The surface this binder covers on its target, a DUF4410 domain-containing protein from a Gammaproteobacteria bacterium, is built mostly from short helices and their adjoining loops, with a strand along one edge. It mixes exposed hydrophobic side chains with backbone groups and a few charges. The binder is a helical minibinder of 72 residues. All structures and effects on binding described here are computed, and none has been tested by experiment.

Target sequence: MKNLLMAVVLLGVAGCTSTNMRVEHEYVHSDQDRFAYDIVTAVSVTDIGLSIFTLRLDQSLKQLDIDASEGATKTARITFIRYYVRHGATRVFAGIAAGVDKIVTNVEIIDNQTGQAVSKFVVSSTNPSAIWTAKGLIQQHADKIANYLKSGAT

Starting binder sequence: SRRARPATEEEAREINRREIEKEFPRFKALYRAFAAAGDAAMVAEVLFEFRRFFEEYGDEASYRRYLPLLLQ

Predicted complex (target, then binder):
Amino acid sequence: MKNLLMAVVLLGVAGCTSTNMRVEHEYVHSDQDRFAYDIVTAVSVTDIGLSIFTLRLDQSLKQLDIDASEGATKTARITFIRYYVRHGATRVFAGIAAGVDKIVTNVEIIDNQTGQAVSKFVVSSTNPSAIWTAKGLIQQHADKIANYLKSGAT
Amino acid sequence: SRRARPATEEEAREINRREIEKEFPRFKALYRAFAAAGDAAMVAEVLFEFRRFFEEYGDEASYRRYLPLLLQ
């Protein structure tokens, strides 16, 4: 009962978490897949935001052993379609405004041999309540992408 | 073609330096305004967010360098 209650509470909190994902076309996982990525900014994204995102994405892909250091079989095309992240003094006024910061990316997985998209998903992140950081929000978004590239759908 | 890649150590330091330089005057203006108004709660919020900003984009040395300048 306690573990089931914690699982139900975590699922409810996961519905309120800073990051979620909607899969439009499932990625069928292959243990041989290694990922390069392209970043497309359809909206303005700050240099600091891109720096945090790309550094973390690289780290996560390497830690999951799916990075492209010895070549890539797939490319994740990551398109920023929403980006509003408060990084500085403006946080003084909006420290209690949950859900105001937002990152949304479309992600397409391209098969490098065929050039065709084989998967498509959307990752959305919002600030959790008052304990969030801008860096943490961006890093969590990158980790969500990397974890799906690692696991896919069965 | 890739549009973005991880920043080099030097690029990341420069990006962070620019962010600190851009944001410091904004923090200082808020500090001065709330201190002049006698708004202790908002002064505390400015100091809290200032520390957190340096945790994200700076280091202990830069925080110690900028903090006295904020409090002037």

At the outset, the binder's first helix runs from target D47 and I48 past G88 and A89 to V92 and F93. Its second helix faces target H87, R91, V92 and the T133 to K135 stretch, while its N-terminal loop reaches target I39. Each trial makes one or more replacements in the template, meaning the best design so far, and is compared with it.

The first trial, F53M, is predicted to be neutral. Binder F53 rests against target H87 and G88, whereas methionine only grazes G88, and the hydrogen bond from binder Y57 to H87 disappears. These losses carry no evident cost, but the template keeps phenylalanine.

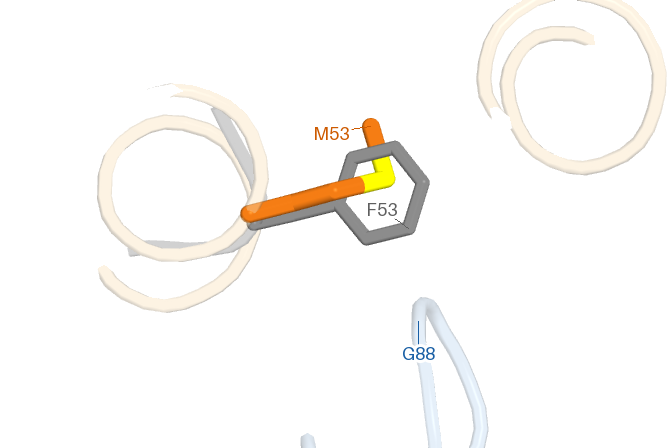
F53M near target G88, with the old binder laid onto the new pose; in the close-ups the old side chain is gray, the new one orange and target residues blue. Only one of the repeated predictions is pictured each time, with dashes for its possible hydrogen bonds; some don't hold up in repeat predictions, and the text doesn't count them.

With A4S+E23R, the modelled interaction gets much weaker. In the template, binder A4 touches target I39, and E23 lies against G88 while hydrogen bonding to the backbone of A89. The variant cannot be placed reliably, so its contacts are unknown. Arginine cannot accept a backbone hydrogen bond as glutamate can, which is a plausible cause, though the serine may contribute.

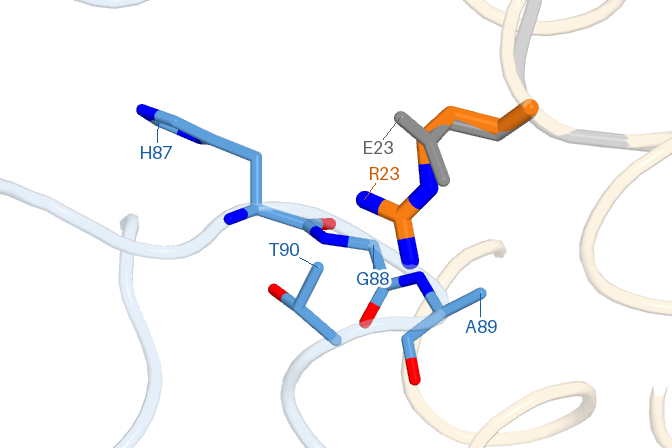
E23R beside target H87, G88, A89 and T90, with the variant laid onto the earlier design's pose.

A4V underperforms in silico. Valine meets target I39 just as alanine does, but the binder as a whole adopts a different pose. The local contacts do not explain the setback, and alanine stays.

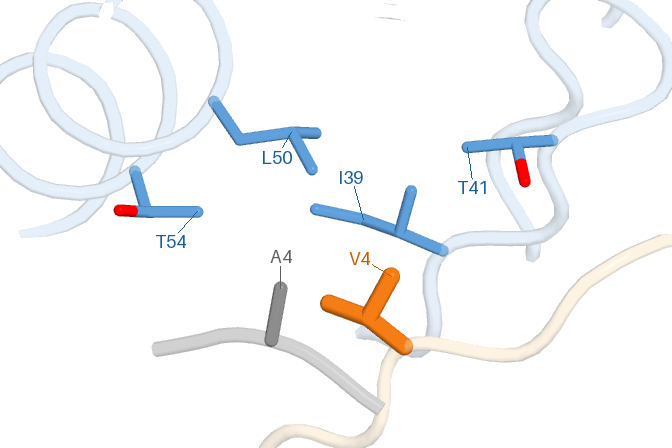
A4V with target I39, T41, L50 and T54.

E19L+E45R is predicted to be beneficial and becomes the template. In the first helix, leucine retains the contact that E19 makes with target I48, presenting a wholly nonpolar side chain to a nonpolar partner. In the second, E45 hardly reaches target V92, while arginine lies along it and hydrogen bonds to the backbone of R91 and V92. Its length and donor groups seem well suited to exposed carbonyls. Binder R52 also gains a hydrogen bond to the backbone of target A130. Since the replacements arrive together, neither can claim the gain alone.

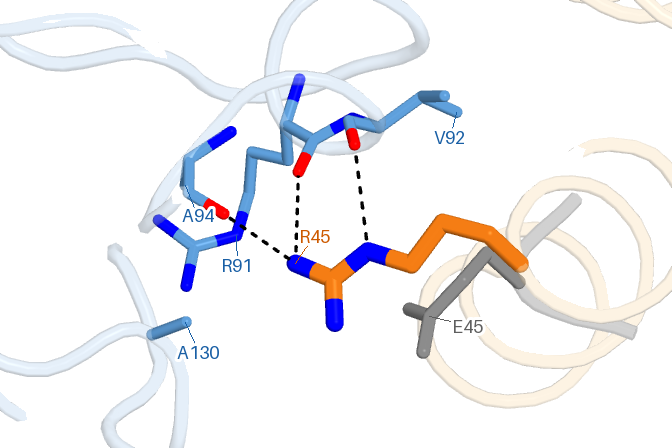
E45R with target R91, V92, A94 and A130.

A4I leaves the modelled interaction about where it was. In this template A4 has no persistent partner, and isoleucine reaches target I39 and L50. The added hydrophobic contact brings no clear benefit and is not retained. It also argues against simple bulk as the reason valine fares poorly, although the templates differ.

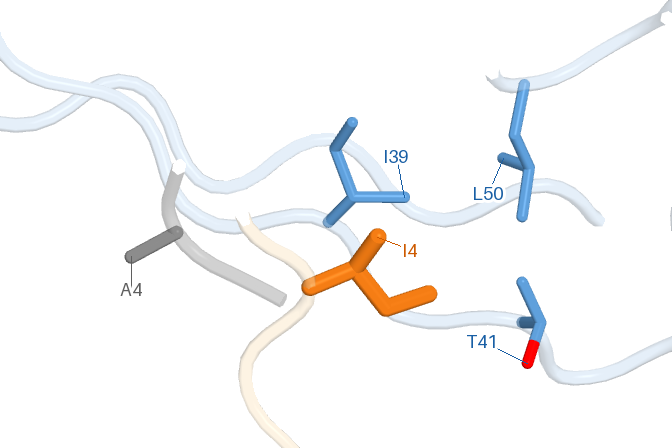
A4I with target I39, T41 and L50, with the old binder laid onto the new pose.

E23D+Y57F is predicted to be strongly deleterious. The shorter aspartate keeps the hydrogen bond to the backbone of target A89 but gives up the contact with G88. Phenylalanine still sits against target I48 and H87 and adds I52, yet it lacks the hydroxyl that bonds to H87. Binder M42 also loses target F93, and F53 loses H87. Perhaps a shorter anchor at position 23 disturbs how the helices sit, since the H87 bond is lost harmlessly with F53M, but the replacements cannot be separated.

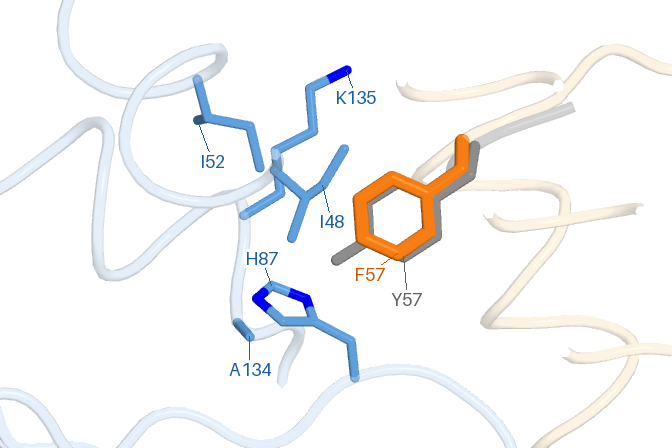
Y57F with target I48, I52, H87, A134 and K135.

E49V outperforms the template in silico and is carried forward. Binder E49 forms a salt bridge with target R91 and touches both R91 and V92; valine keeps the packing without the charge pair. Binder R52 meanwhile no longer sits close to the like-charged R91, and loses its bond to the A130 backbone. An exposed salt bridge often barely repays the cost of removing water from its charges, so a nonpolar group may better suit V92 and the aliphatic stem of R91. Relief of the repulsion from R52 could also help.

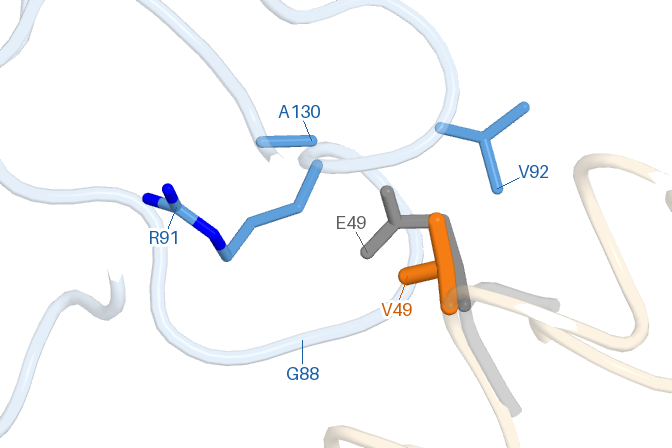
E49V with target G88, R91, V92 and A130.

The modelled interaction gets weaker with P6Y+V49E. Binder P6 touches target Y37 and T54, and tyrosine keeps only T54. Nearby, binder R2 loses its backbone hydrogen bonds with target T41, although R3 is no longer close to the like-charged target R77. Glutamate at 49 restores the R91 salt bridge, together with the R52 repulsion and the R52 bond to A130. The result agrees with the preceding trial's preference for valine, but the tyrosine may share the blame.

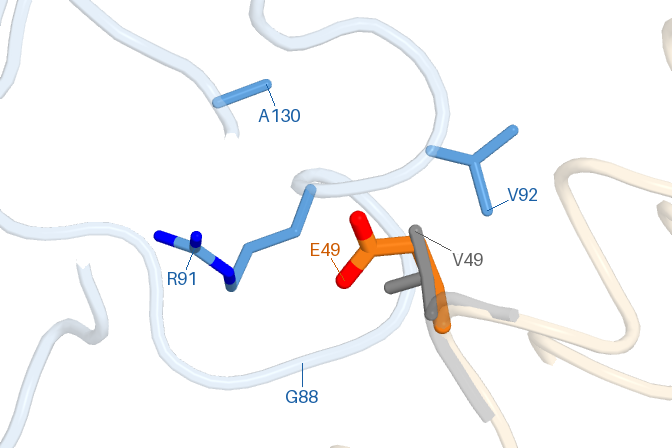
V49E with target G88, R91, V92 and A130.

E23Q is neutral in silico. Glutamine reproduces both the contact with target G88 and the hydrogen bond to the A89 backbone. This suggests that the position needs reach and a hydrogen bond acceptor more than a negative charge. The template retains glutamate.

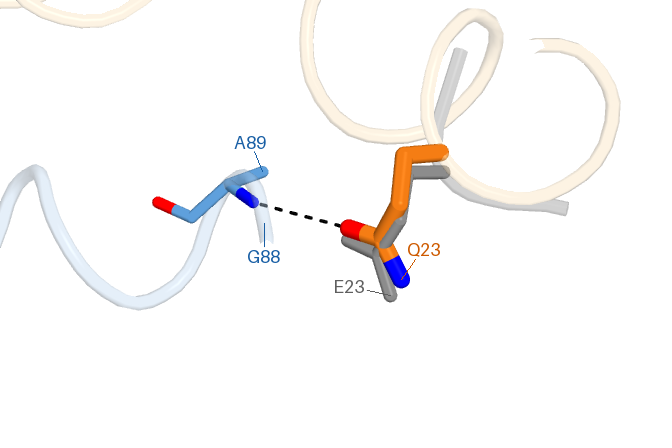
E23Q with target G88 and A89.

With A7P, the modelled interaction gets stronger, and the proline joins the template. Binder A7 touches target S51 and makes a backbone hydrogen bond to T54. Proline gives up that bond, keeps S51 and adds L55. The preceding loop also rearranges: binder R2 releases target T41, R3 leaves R77 to touch A36 and bond through its backbone to D38, and A4 pairs backbone to backbone with Y37. The ring probably both covers the leucine and restrains the loop in a shape that fits the target's strand.

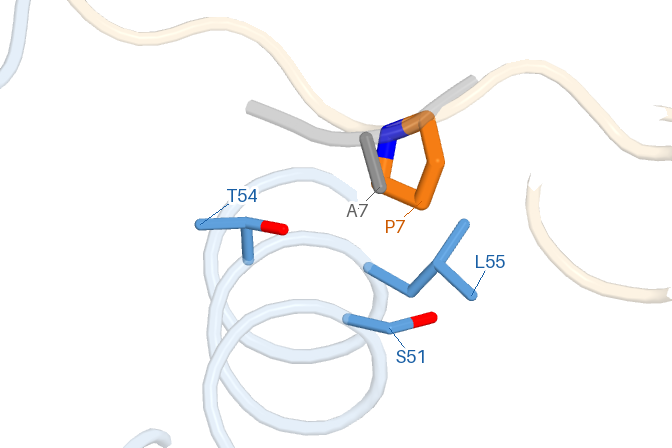
A7P with target S51, T54 and L55.

R52T makes no appreciable difference to predicted binding. By now binder R52 only brushes target I131 and T133, and threonine has no lasting contact. Binder P6 picks up target T54 while R45 loses I96. Position 52 appears peripheral in this template, and arginine remains.

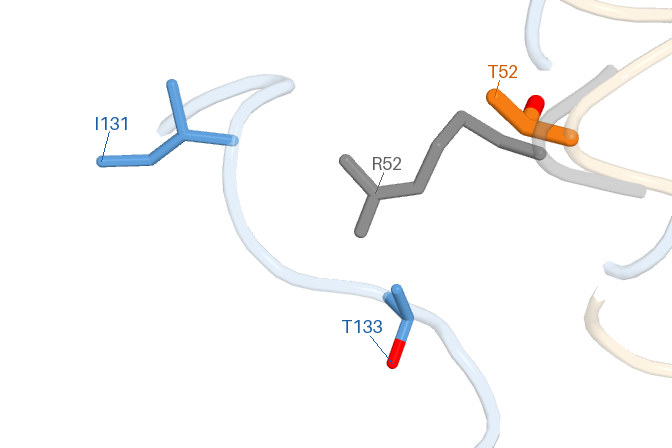
R52T with target I131 and T133.

F34Q+F53Y is predicted to be deleterious. Glutamine abandons the contact between binder F34 and target F93, and binder L30 loses target A89. Tyrosine at 53 keeps the contacts with target H87 and G88, while adding a hydroxyl that may be hard to accommodate. Either the thinner hydrophobic cover or that hydroxyl could be responsible.

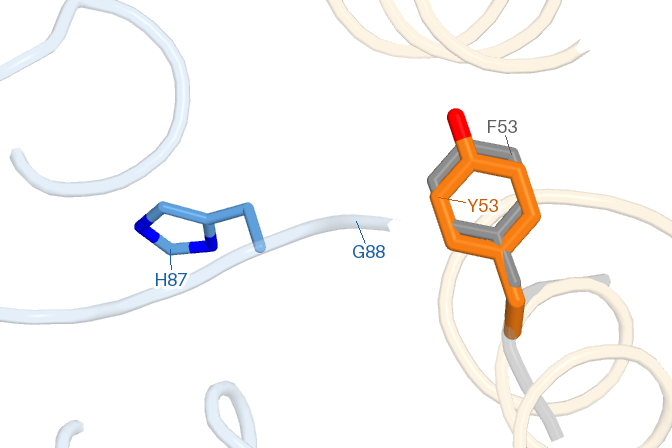
F53Y with target H87 and G88.

R3P performs on a par with the template in silico. Proline preserves the contact with target A36 but loses the backbone hydrogen bond that R3 makes to D38. That bond seems dispensable, though nothing is gained and proline is not adopted.

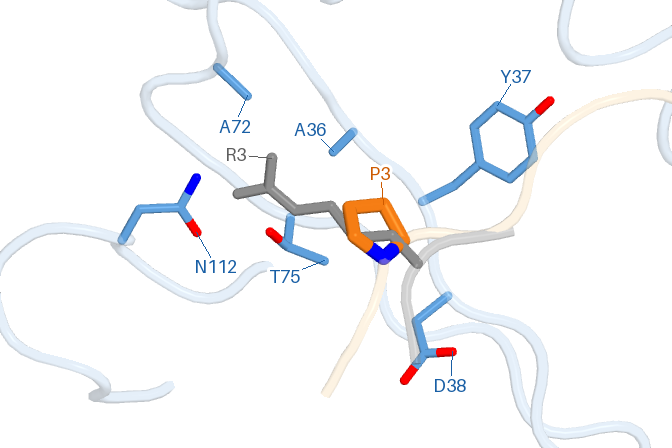
R3P with target A36, Y37, D38, A72, T75 and N112.

R3K is likewise predicted to be neutral. Lysine also touches target A36 without the bond to D38. Since arginine, lysine and proline fare alike, neither charge nor side-chain length appears important here, and R3 stays.

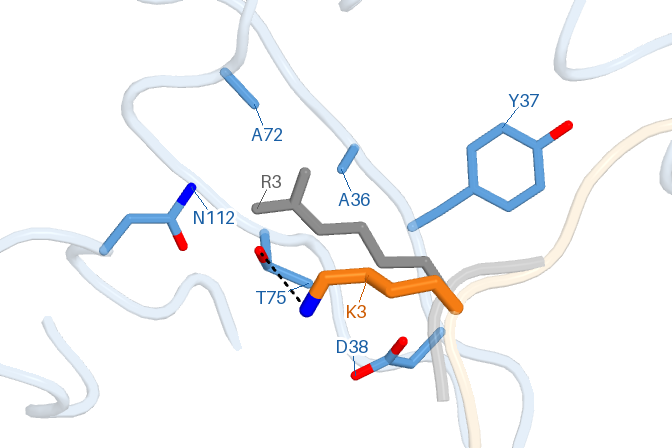
R3K with target A36, Y37, D38, A72, T75 and N112.

After F34K, the modelled interaction is essentially unchanged. Lysine gives up the contact with target F93 and finds no stable substitute, and the template keeps F34. Losing this aromatic contact is evidently tolerable, which shifts suspicion in F34Q+F53Y toward the tyrosine, although glutamine and lysine need not behave alike.

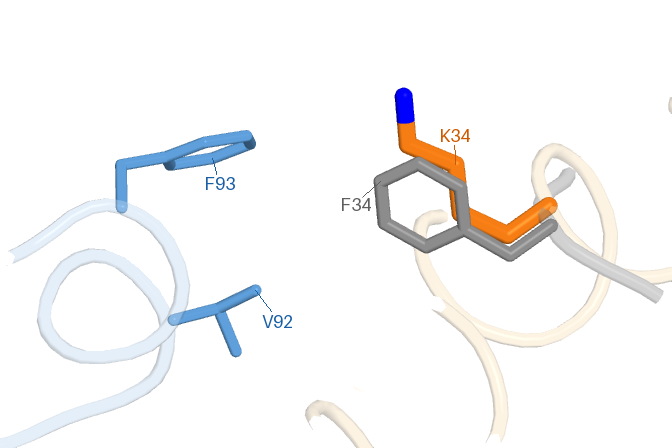
F34K with target V92 and F93.

V49I is predicted to be neutral. Isoleucine meets target R91 and V92 just as valine does. The site appears to accept either branched hydrophobic residue without rewarding the extra carbon, so valine is kept.

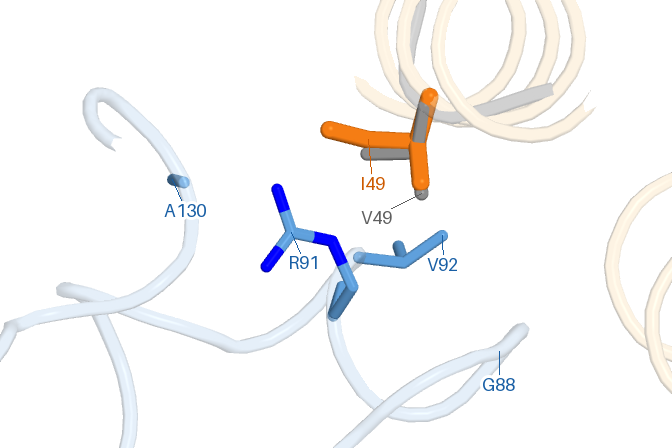
V49I with target G88, R91, V92 and A130.

I15V+S62Q matches the template in silico and is not carried forward. Valine at 15 holds on to target D47 and I48 but loses S51, while binder P7 gains target T54. Position 62, in the third helix, has no sustained target contact as either serine or glutamine.

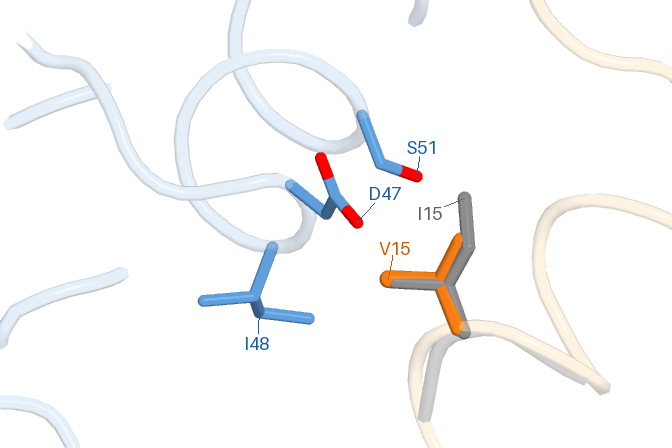
I15V with target D47, I48 and S51.

The best design overall carries A7P+E19L+E45R+E49V. It far outperforms the starting binder in silico, and its interface is predicted with confidence.

Final binder sequence: SRRARPPTEEEAREINRRLIEKEFPRFKALYRAFAAAGDAAMVARVLFVFRRFFEEYGDEASYRRYLPLLLQ

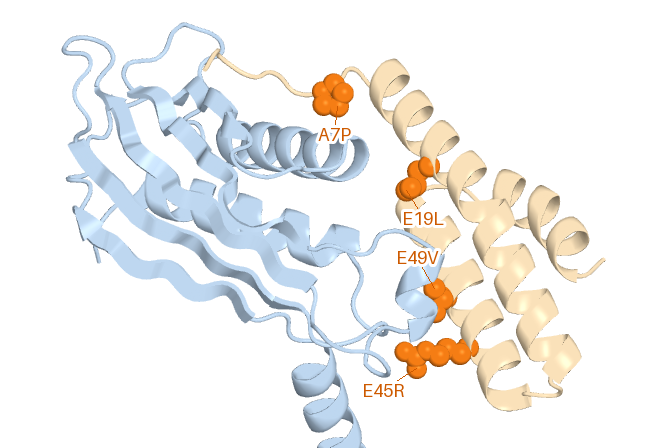
The whole final complex, with the target pale blue, the binder pale orange and side chains that differ from the start as orange spheres.

The predictions favor a binder that covers this target's hydrophobic patches and hydrogen bonds to the backbone beside them. Binder I15, L19 and Y57 surround target I48, while F27, L30, M42 and V46 cover the A89, V92 and F93 patch. Position 49 does best with valine or isoleucine against target R91 and V92. Position 23 suits glutamate or glutamine at the A89 backbone, and arginine at 45, favored together with leucine at 19, reaches the backbone of V92 and A94 in the final model. Binder Y57 bonds to target H87, and E56 to T133 and the A134 and K135 backbone, though E56 is never varied. Proline at 7 meets target S51 and L55, with the preceding loop lying along the strand at Y37.

Positions 3, 34, 52 and 62 appear tolerant, and 53 accepts methionine. The models disfavor glutamate at 49 despite its salt bridge, and valine at 4 in the starting design. Arginine or aspartate at 23, serine at 4, tyrosine at 6 or 53, glutamine at 34 and phenylalanine at 57 also warrant caution, bearing in mind that each appears only within a pair predicted to weaken binding.